# Reading a minibinder's interface with a Haematobacter histidine phosphatase family protein

We start with a 69-residue minibinder that lays two helices, and the loop between them, against a histidine phosphatase family protein from Haematobacter. Every structure here is predicted, and every binding outcome is computed from those structures rather than measured.

The target: MTELLILRHGETFWNRERRMQGWQDSALTPAGEAQARAICRLLQANQVDWRGWRFLSSPLGRALKTADIALGALGAVELEPDLREIGMGAWEGLTIDEIALRWPASATVSDPLAWYAAAPGGEPLAHLRARAEAVLARLEGPAVLVTHGFFSRYLRGAALGLAEAELSALEDRQGVVWRIREGRMETLDACPMPADAPASSGDGSRTIGPYAP

The starting design: MSEEDREDLEFLIELIVAAIVIAERFRNGGGMFPMEPDNGEPTEEEKRRFEEHMEEFAEAILELYRKLR

Here is the predicted structure of the unmutated complex.
């Protein structure tokens, strides 16, 4: 496998509210659009010859909008349904707070894989593994993949040959590009925070994209 | 004890444990939930959200406790 760039969509209003999206959707915030623009600048600055590259996006609106902003100047974006976030069943549209009240045992689950797997009627983790493997198996050259926080763990895991137990430790931060080549991953931060600055977005939005599907 | 009472007791225990875990995690500088990133000192909005959430747990706990007494 040659080179793979993986990115999570920019911040959405439901990310800001800590509301689970799954296969539902919400719009990018202004900060989320800025993240996509920062990724665009990062990719253009890397002096890559994009000829022969494929650009694939989840069809969910937040991912496609991010792809349009970040990749539109680089090439045509193809839709790939297998890049969708994990389906979250009964938890879709609920905040993590509402989930904890209705399913209190969820509040004590420390493993993110176990937490997402607990959603009643949600997509099984084995299905995410299969989708990630299928996407990678269909790639014949370098690609940029625009996807979601939780699913990107399975995509990065498949590309790196990680065991499922290792996926829990992977970050799902927005505003970064995960570059994978030669079996190694590098994180490219498009939105580095100045050394002495507080978190962006002001008082009520310190956390960006904590548990959004 | 009826099956309904047993289920209510189990749910009550789950609510109490959840409230304790959330409060302990928040006190230790994490978010309310294990899935949330460690953000250091909580913002005023995070403190307000925490207080509201703890009040919701307390209300649910007391309601079940009174039902089961």
């Amino acid at each position: 496998m040659t080179e793979l760039l993986i990115l999570r969509h920019g911040e959405t209003f439901w990310n800001r509210e800590r509301r689970m999206q799954g296969w539902q959707d919400s719009a990018l915030t202004p900060a989320g659009e800025a993240q996509a623009r920062a990724i665009c600048r990062l990719l253009q600055a890397n002096q890559v010859d994009w000829r022969g590259w494929r650009f694939l996006s989840s069809p969910l609106g937040r991912a496609l909008k991010t792809a349009d902003i970040a990749l539109g100047a680089l090439g045509a974006v193809e839709l790939e349904p297998d890049l969708r976030e994990i389906g979250m069943g009964a938890w879709e549209g609920l905040t993590i707070d509402e989930i904890a009240l209705r399913w209190p045992a969820s509040a004590t689950v420390s493993d993110p894989l176990a937490w997402y797997a607990a959603a009643p009627g949600g997509e099984p983790l084995a299905h995410l593994r299969a989708r990630a493997e299928a996407v990678l198996a269909r790639l014949e050259g370098p690609a940029v993949l625009v996807t979601h926080g939780f699913f990107s763990r399975y995509l990065r895991g498949a590309a790196l040959g990680l065991a499922e137990a290792e996926l829990s430790a992977l970050e799902d931060r927005q505003g970064v590009v995960w570059r994978i080549r030669e079996g190694r991953m590098e994180t490219l931060d498009a939105c580095p925070m100045p050394a002495d600055a507080p978190a962006s977005s002001g008082d009520g939005s310190r956390t960006i994209g904590p548990y959004a599907p | 004890m009826s099956e309904e009472d047993r289920e209510d007791l189990e749910f009550l225990i789950e609510l109490i444990v959840a409230a304790i875990v959330i409060a302990e995690r928040f006190r230790n500088g994490g978010g309310m939930f294990p899935m949330e990133p460690d953000n250091g000192e909580p913002t005023e909005e995070e403190k307000r959200r925490f207080e509201e959430h703890m009040e919701e747990f307390a209300e649910a706990i007391l309601e079940l406790y009174r039902k089961l007494r």

The binder's first helix lies along target Pro104, Ala107 and Thr108. Its loop reaches target Ile96, Pro112 and Trp115, and its second helix covers target Asp97 and Leu101. This design is the current lead as we begin.

## Arg49→Tyr/Phe57→Leu

In the second helix, binder Arg49 forms a salt bridge with target Asp97, despite lying against the like-charged Arg18. Binder Phe57 rests on target Ala100 and Leu101. Judged against the current lead, this mutant's predicted hold is far looser. It has no reliable placement, so we cannot read new contacts or apportion blame.

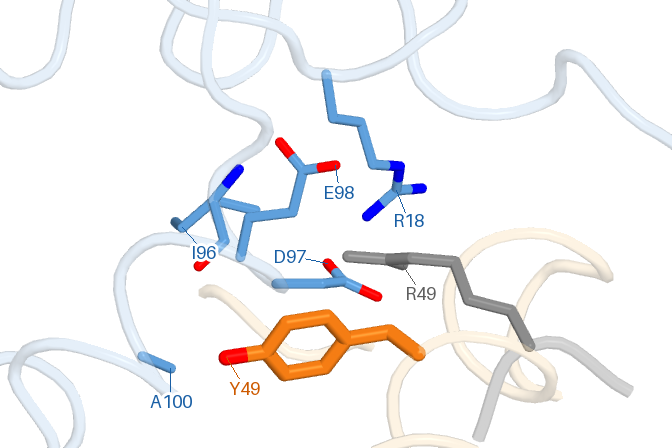
Arg49→Tyr, overlaid on the earlier design's pose near target Arg18 and Asp97, with the old side chain gray, the new one orange and target residues blue. Only one of the repeated predictions is pictured each time, with dashes for its possible hydrogen bonds; the text follows the consensus of the predictions, so the two can differ.

## Glu14→Arg

Binder Glu14, in the first helix, touches target Pro104. When we reverse its charge, what follows for predicted binding is impairment. Arginine still touches Pro104, and binder Phe11 gains target Arg102, so the contacts don't explain the loss.

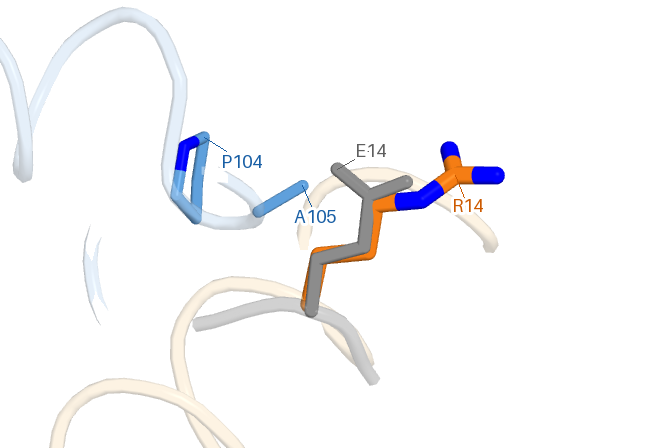
Glu14→Arg beside target Pro104 and Ala105.

## Phe33→Asn/Met35→Phe

In the loop, binder Phe33 covers target Ile96, Asp97 and Ala100, while Met35 meets target Pro112, Trp115, Tyr116 and Tyr211. This one is probably a much worse binder, by prediction. Asn33 keeps only Ile96, and Phe35 trades both tyrosines for Ser110 and Asp111. The second helix also loses some contact with target Leu101. Giving up nonpolar coverage may be the cost, though either mutation could be responsible.

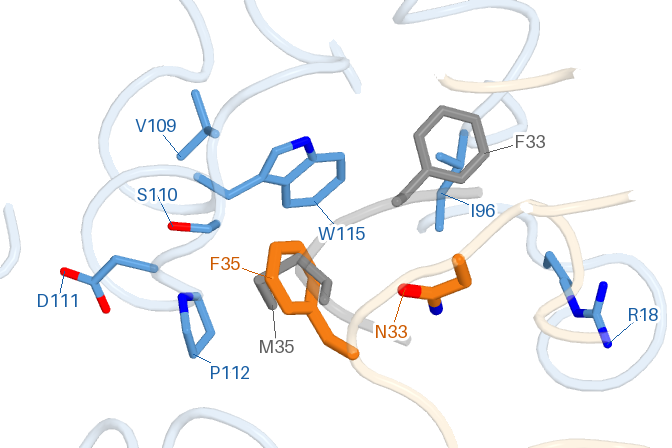
Phe33→Asn/Met35→Phe among target Ile96, Ser110, Asp111, Pro112 and Trp115.

## Leu15→Phe/Phe57→Trp

Here both helices get a bigger side chain: binder Leu15 touches target Pro104, and Phe57 touches Ala100 and Leu101. Note that predicted binding goes down sharply. Both new rings reach target Leu101 and Pro104, while binder Glu14 and His53 lose contacts. Perhaps the rings crowd the same patch and displace their neighbours.

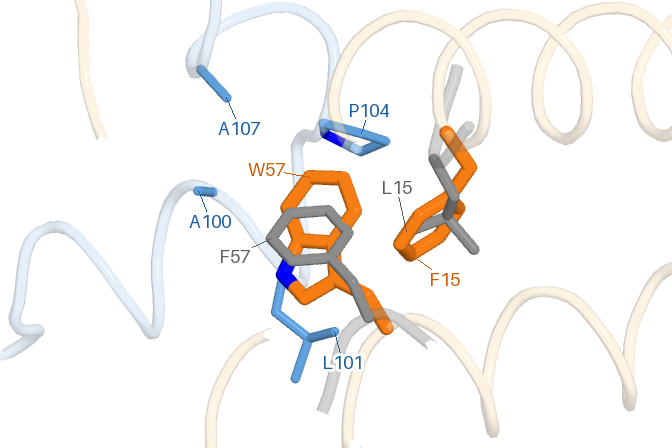
Leu15→Phe/Phe57→Trp around target Ala100, Leu101 and Pro104.

## Leu15→Ile/Glu45→Asp

Binder Leu15 sits against target Pro104, while Glu45, in the second helix, has no lasting partner on the target. The mutant is expected to bind far worse. Ile15 keeps Pro104, Asp45 stays out of contact, and binder His53 loses target Leu101. That hardly explains so large a drop, although both replacements are less helix-friendly than the originals.

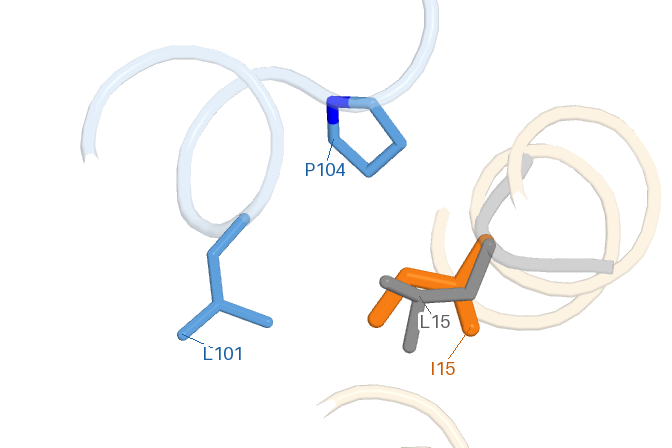
Leu15→Ile near target Leu101 and Pro104.

## Glu14→Ile/Phe33→Ile

We now replace binder Glu14, beside target Pro104, and Phe33, over Ile96, Asp97 and Ala100. The modelled interaction loses a great deal of strength against the current lead. No dependable binding arrangement emerges. The missing ring is a plausible cause, but this pair cannot establish that.

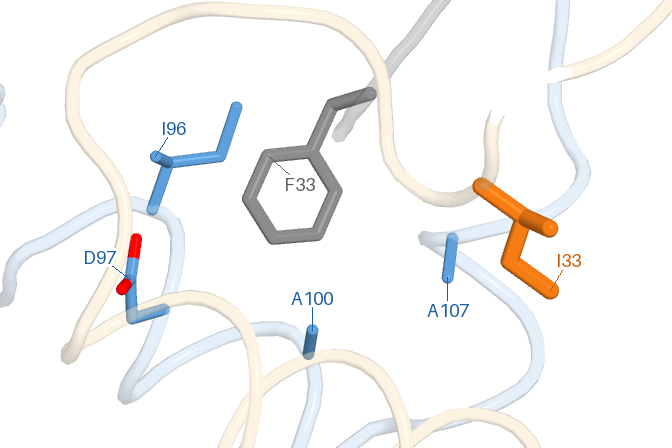
Phe33→Ile, overlaid on the earlier design's pose, with target Ile96, Asp97, Ala100 and Ala107.

## Glu56→Lys/Ala60→Lys

Along the second helix, binder Glu56 touches target Leu101, and Ala60 has no consistent contact. Judged against the current lead, this mutant's predicted hold is firmer. Both lysines lie against Leu101, and binder Phe11 gains target Arg102. Lysine's long hydrocarbon stem may help cover the leucine while its charge stays exposed, though we cannot credit either position alone. We carry both mutations forward.

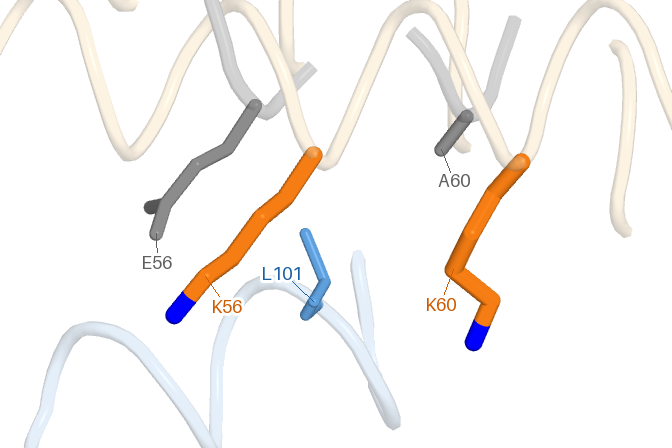
Glu56→Lys/Ala60→Lys beside target Leu101.

## Arg49→Leu

Back to binder Arg49, which bridges to target Asp97 and lies against Arg18. When leucine takes its place, the computed consequence is impaired binding. Leu49 keeps no regular contact with the target, although binder Phe33 picks up Arg18. The salt bridge and arginine's reach seem to outweigh any repulsion from Arg18.

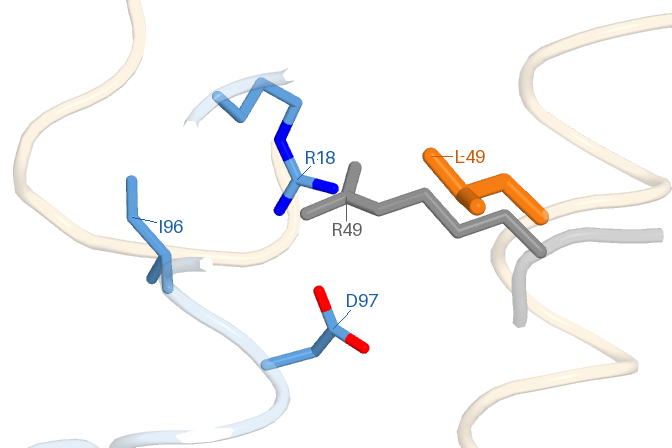
Arg49→Leu with target Arg18, Ile96 and Asp97.

## Phe33→Tyr

In the current lead, binder Phe33 contacts target Ile96, Asp97, Ala100 and Ala107. Adding a hydroxyl gives what the prediction marks as probably a better binder. Tyrosine keeps those contacts and adds a hydrogen bond to Asp97. That bond likely explains the gain, since it comes without sacrificing the ring. Tyr33 joins the current lead.

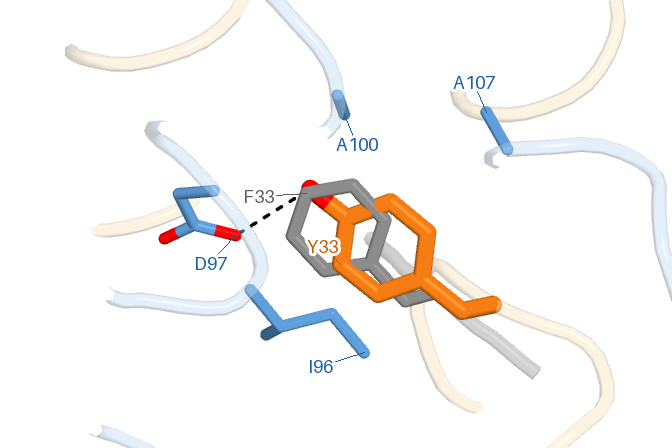
Phe33→Tyr against target Ile96, Asp97, Ala100 and Ala107.

## Tyr33→Arg/Lys56→Leu

This mutant replaces binder Tyr33, hydrogen-bonded to target Asp97, and Lys56, which rests on Leu101. Here, predicted binding goes down steeply. Leu56 keeps Leu101, but Arg33 finds no stable partner and the binder shifts. Binder Met35 loses target Trp115, and the salt bridges from binder Glu36 to Arg18 and Arg49 to Asp97 both break. This suggests that the ring anchors the loop, though Leu56 may contribute to the loss.

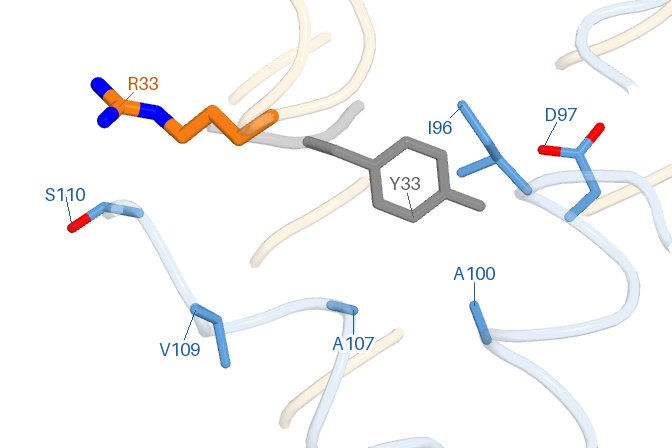
Tyr33→Arg near target Ile96, Asp97, Ala100 and Ala107.

## Pro37→Asp

Binder Pro37, in the loop, touches Ile208 in the target's tail. The aspartate mutant is predicted to bind far worse. Its position on the target is too uncertain for us to read contacts. Proline may be needed to shape the loop, and a charge would be a poor partner for isoleucine.

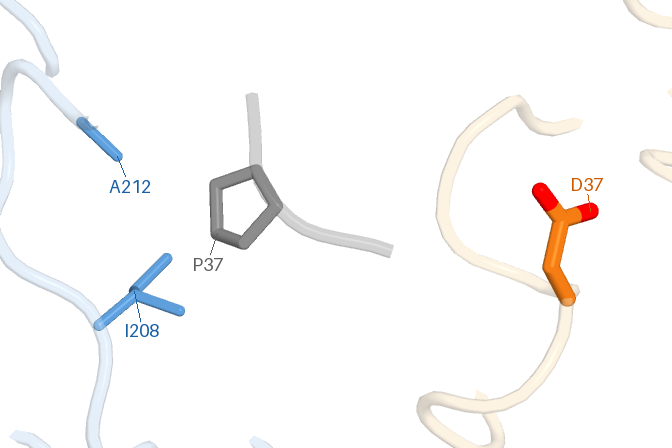
Pro37→Asp, overlaid on the earlier design's pose, near target Ile208 and Ala212.

## Glu36→Ile

Next door, binder Glu36 forms a salt bridge with target Arg18. With isoleucine there, the modelled interaction roughly keeps the strength of the current lead. Ile36 touches target Ile96, and binder Pro34 gains target Thr108. Nonpolar contact apparently makes up for the lost bridge. We keep Glu36 for the next comparison.

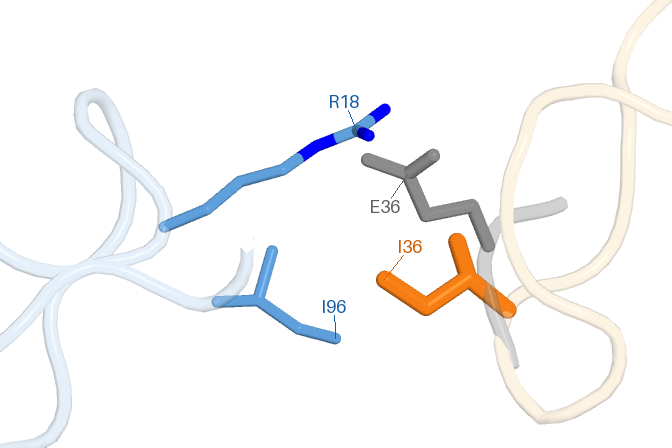
Glu36→Ile with target Arg18 and Ile96.

## Glu36→Gln

Glutamine preserves the shape of binder Glu36 but removes the charge that pairs with target Arg18. Judged against the current lead, the predicted hold is looser. Gln36 only grazes Arg18, and binder Arg49 loses its contact with that residue. Unlike isoleucine, glutamine seems to offer nothing in exchange for the bridge.

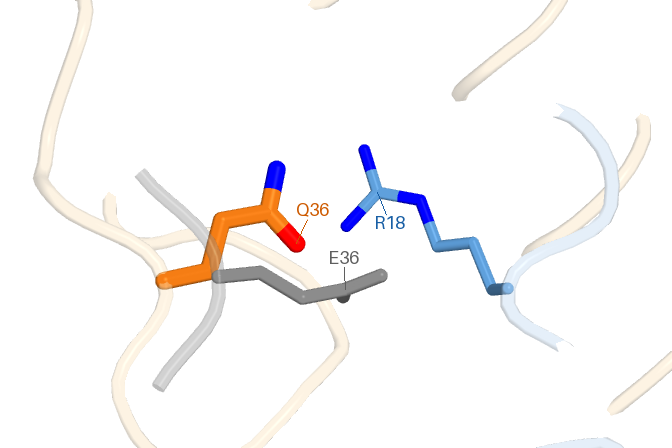
Glu36→Gln beside target Arg18.

## Lys56→Tyr

Binder Lys56 lies against target Leu101. We swap in an aromatic ring, and the predicted result is impaired binding. Tyr56 still touches Leu101, and binder Pro34 gains target Thr108. The contacts leave this loss unexplained. The charge or flexibility of lysine may matter.

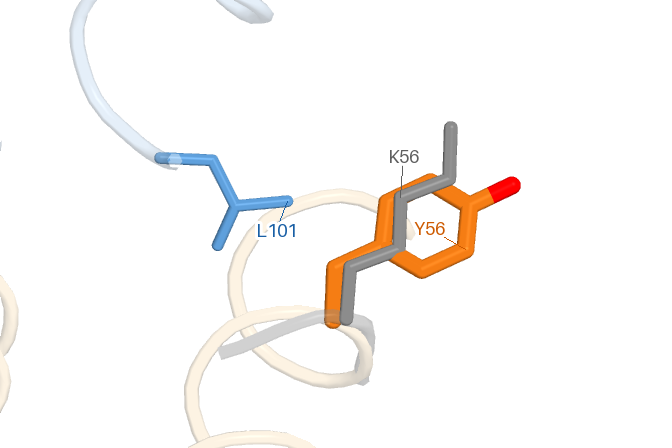
Lys56→Tyr beside target Leu101.

## Glu14→Leu/Ala18→Val

Binder Glu14 and Ala18 both face target Pro104 from the first helix. Making them more hydrophobic is probably a neutral change for predicted binding. Both keep Pro104, and binder Pro34 gains target Thr108. However, binder Val21, Lys56 and Phe57 lose target Thr108, Leu101 and Ala100, respectively. Gains and losses may cancel, and the current lead stands.

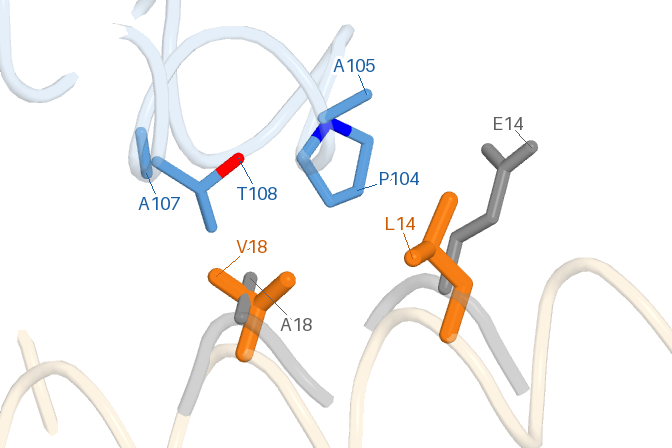
Glu14→Leu/Ala18→Val along target Pro104, Ala105, Ala107 and Thr108.

## Glu36→Trp/His53→Leu

This mutant replaces binder Glu36, the partner of target Arg18, and His53, which touches target Asp97 and Leu101 from the second helix. Note that predicted binding goes up. Trp36 gives up the salt bridge but spans target Ile96, Trp115 and Pro213. Leu53 keeps the histidine's partners, and binder Pro34 gains target Thr108. The broad ring may extend the exchange we saw with isoleucine, and leucine may suit Leu101 better, but their shares are unknown. Both mutations enter the current lead.

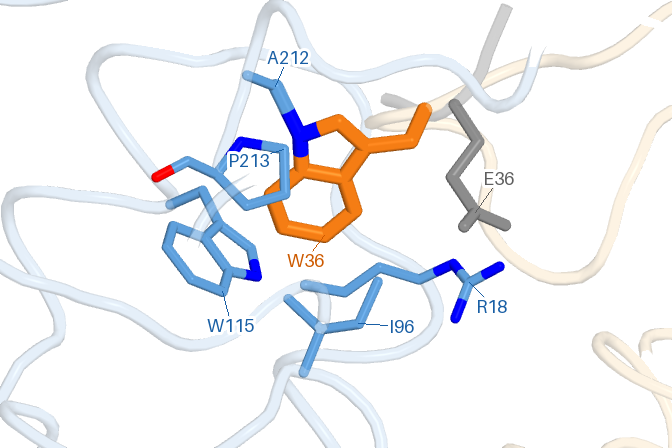
Glu36→Trp among target Arg18, Ile96, Trp115 and Pro213.

## Met35→Ile/Arg49→Gln

Binder Met35 now meets target Ser110, Pro112, Trp115 and Tyr116, and Arg49 still bridges to Asp97. This mutant probably binds worse, according to the prediction. Ile35 trades Ser110 for Ile96, binder Trp36 moves from target Trp115 to Arg18, and binder Glu46 touches target Arg206. Gln49 merely brushes Arg18 and loses the bridge. That fits the leucine result at position 49, although the rearranged loop may also carry a cost.

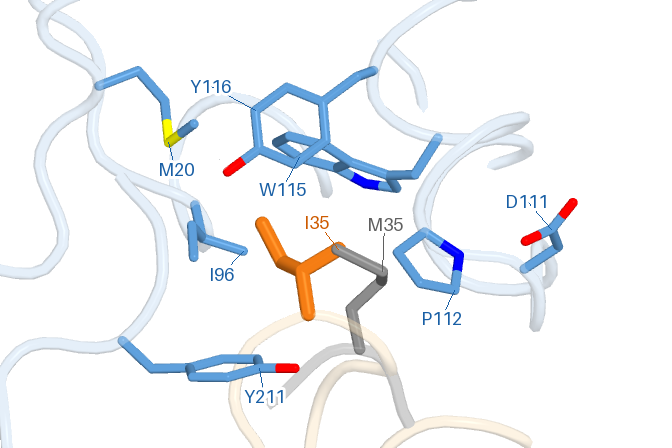
Met35→Ile among target Ile96, Pro112, Trp115 and Tyr116.

## Phe33→Tyr/Glu36→Trp/His53→Leu/Glu56→Lys/Ala60→Lys

These mutations together make the best design overall. It is predicted to bind far better than the start, with a confidently modelled interface in which binder Lys60 hydrogen-bonds to the backbone of target Leu101.

The final design: MSEEDREDLEFLIELIVAAIVIAERFRNGGGMYPMWPDNGEPTEEEKRRFEELMEKFAEKILELYRKLR

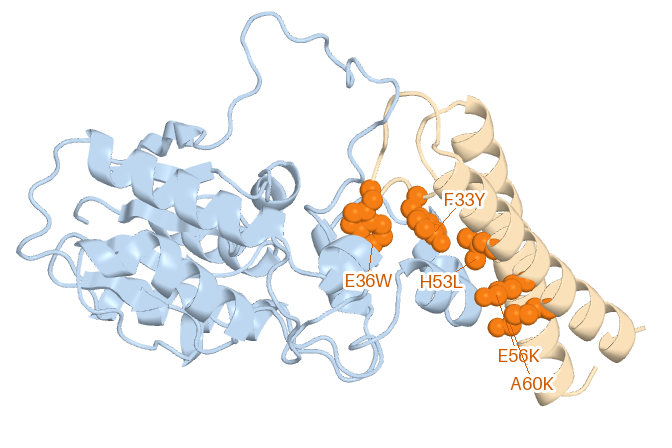
The final complex, with the target pale blue, the binder pale orange and side chains that differ from the start as orange spheres.

So what does this target want? Around its Asp97, the predictions favor an aromatic ring at binder position 33, ideally tyrosine, and arginine at 49 for a salt bridge. In the rest of the binder's loop, they favor keeping Met35 against target Pro112, Trp115 and Tyr116, and keeping Pro37. Position 36 does well with either a charge partner for target Arg18 or a nonpolar side chain reaching Ile96, with tryptophan favored in the company of Leu53.

Around target Leu101, the predictions favor binder Leu53, Phe57 and the lysine pair at 56 and 60. Against target Pro104, they support keeping binder Leu15, and extra hydrophobicity at 14 and 18 brings no net gain.

They disfavor arginine at binder position 14, glutamine at 36, aspartate at 37, leucine at 49 and tyrosine at 56. On the evidence of paired mutations only, they also warn against removing the ring at 33 or enlarging 15 and 57 together.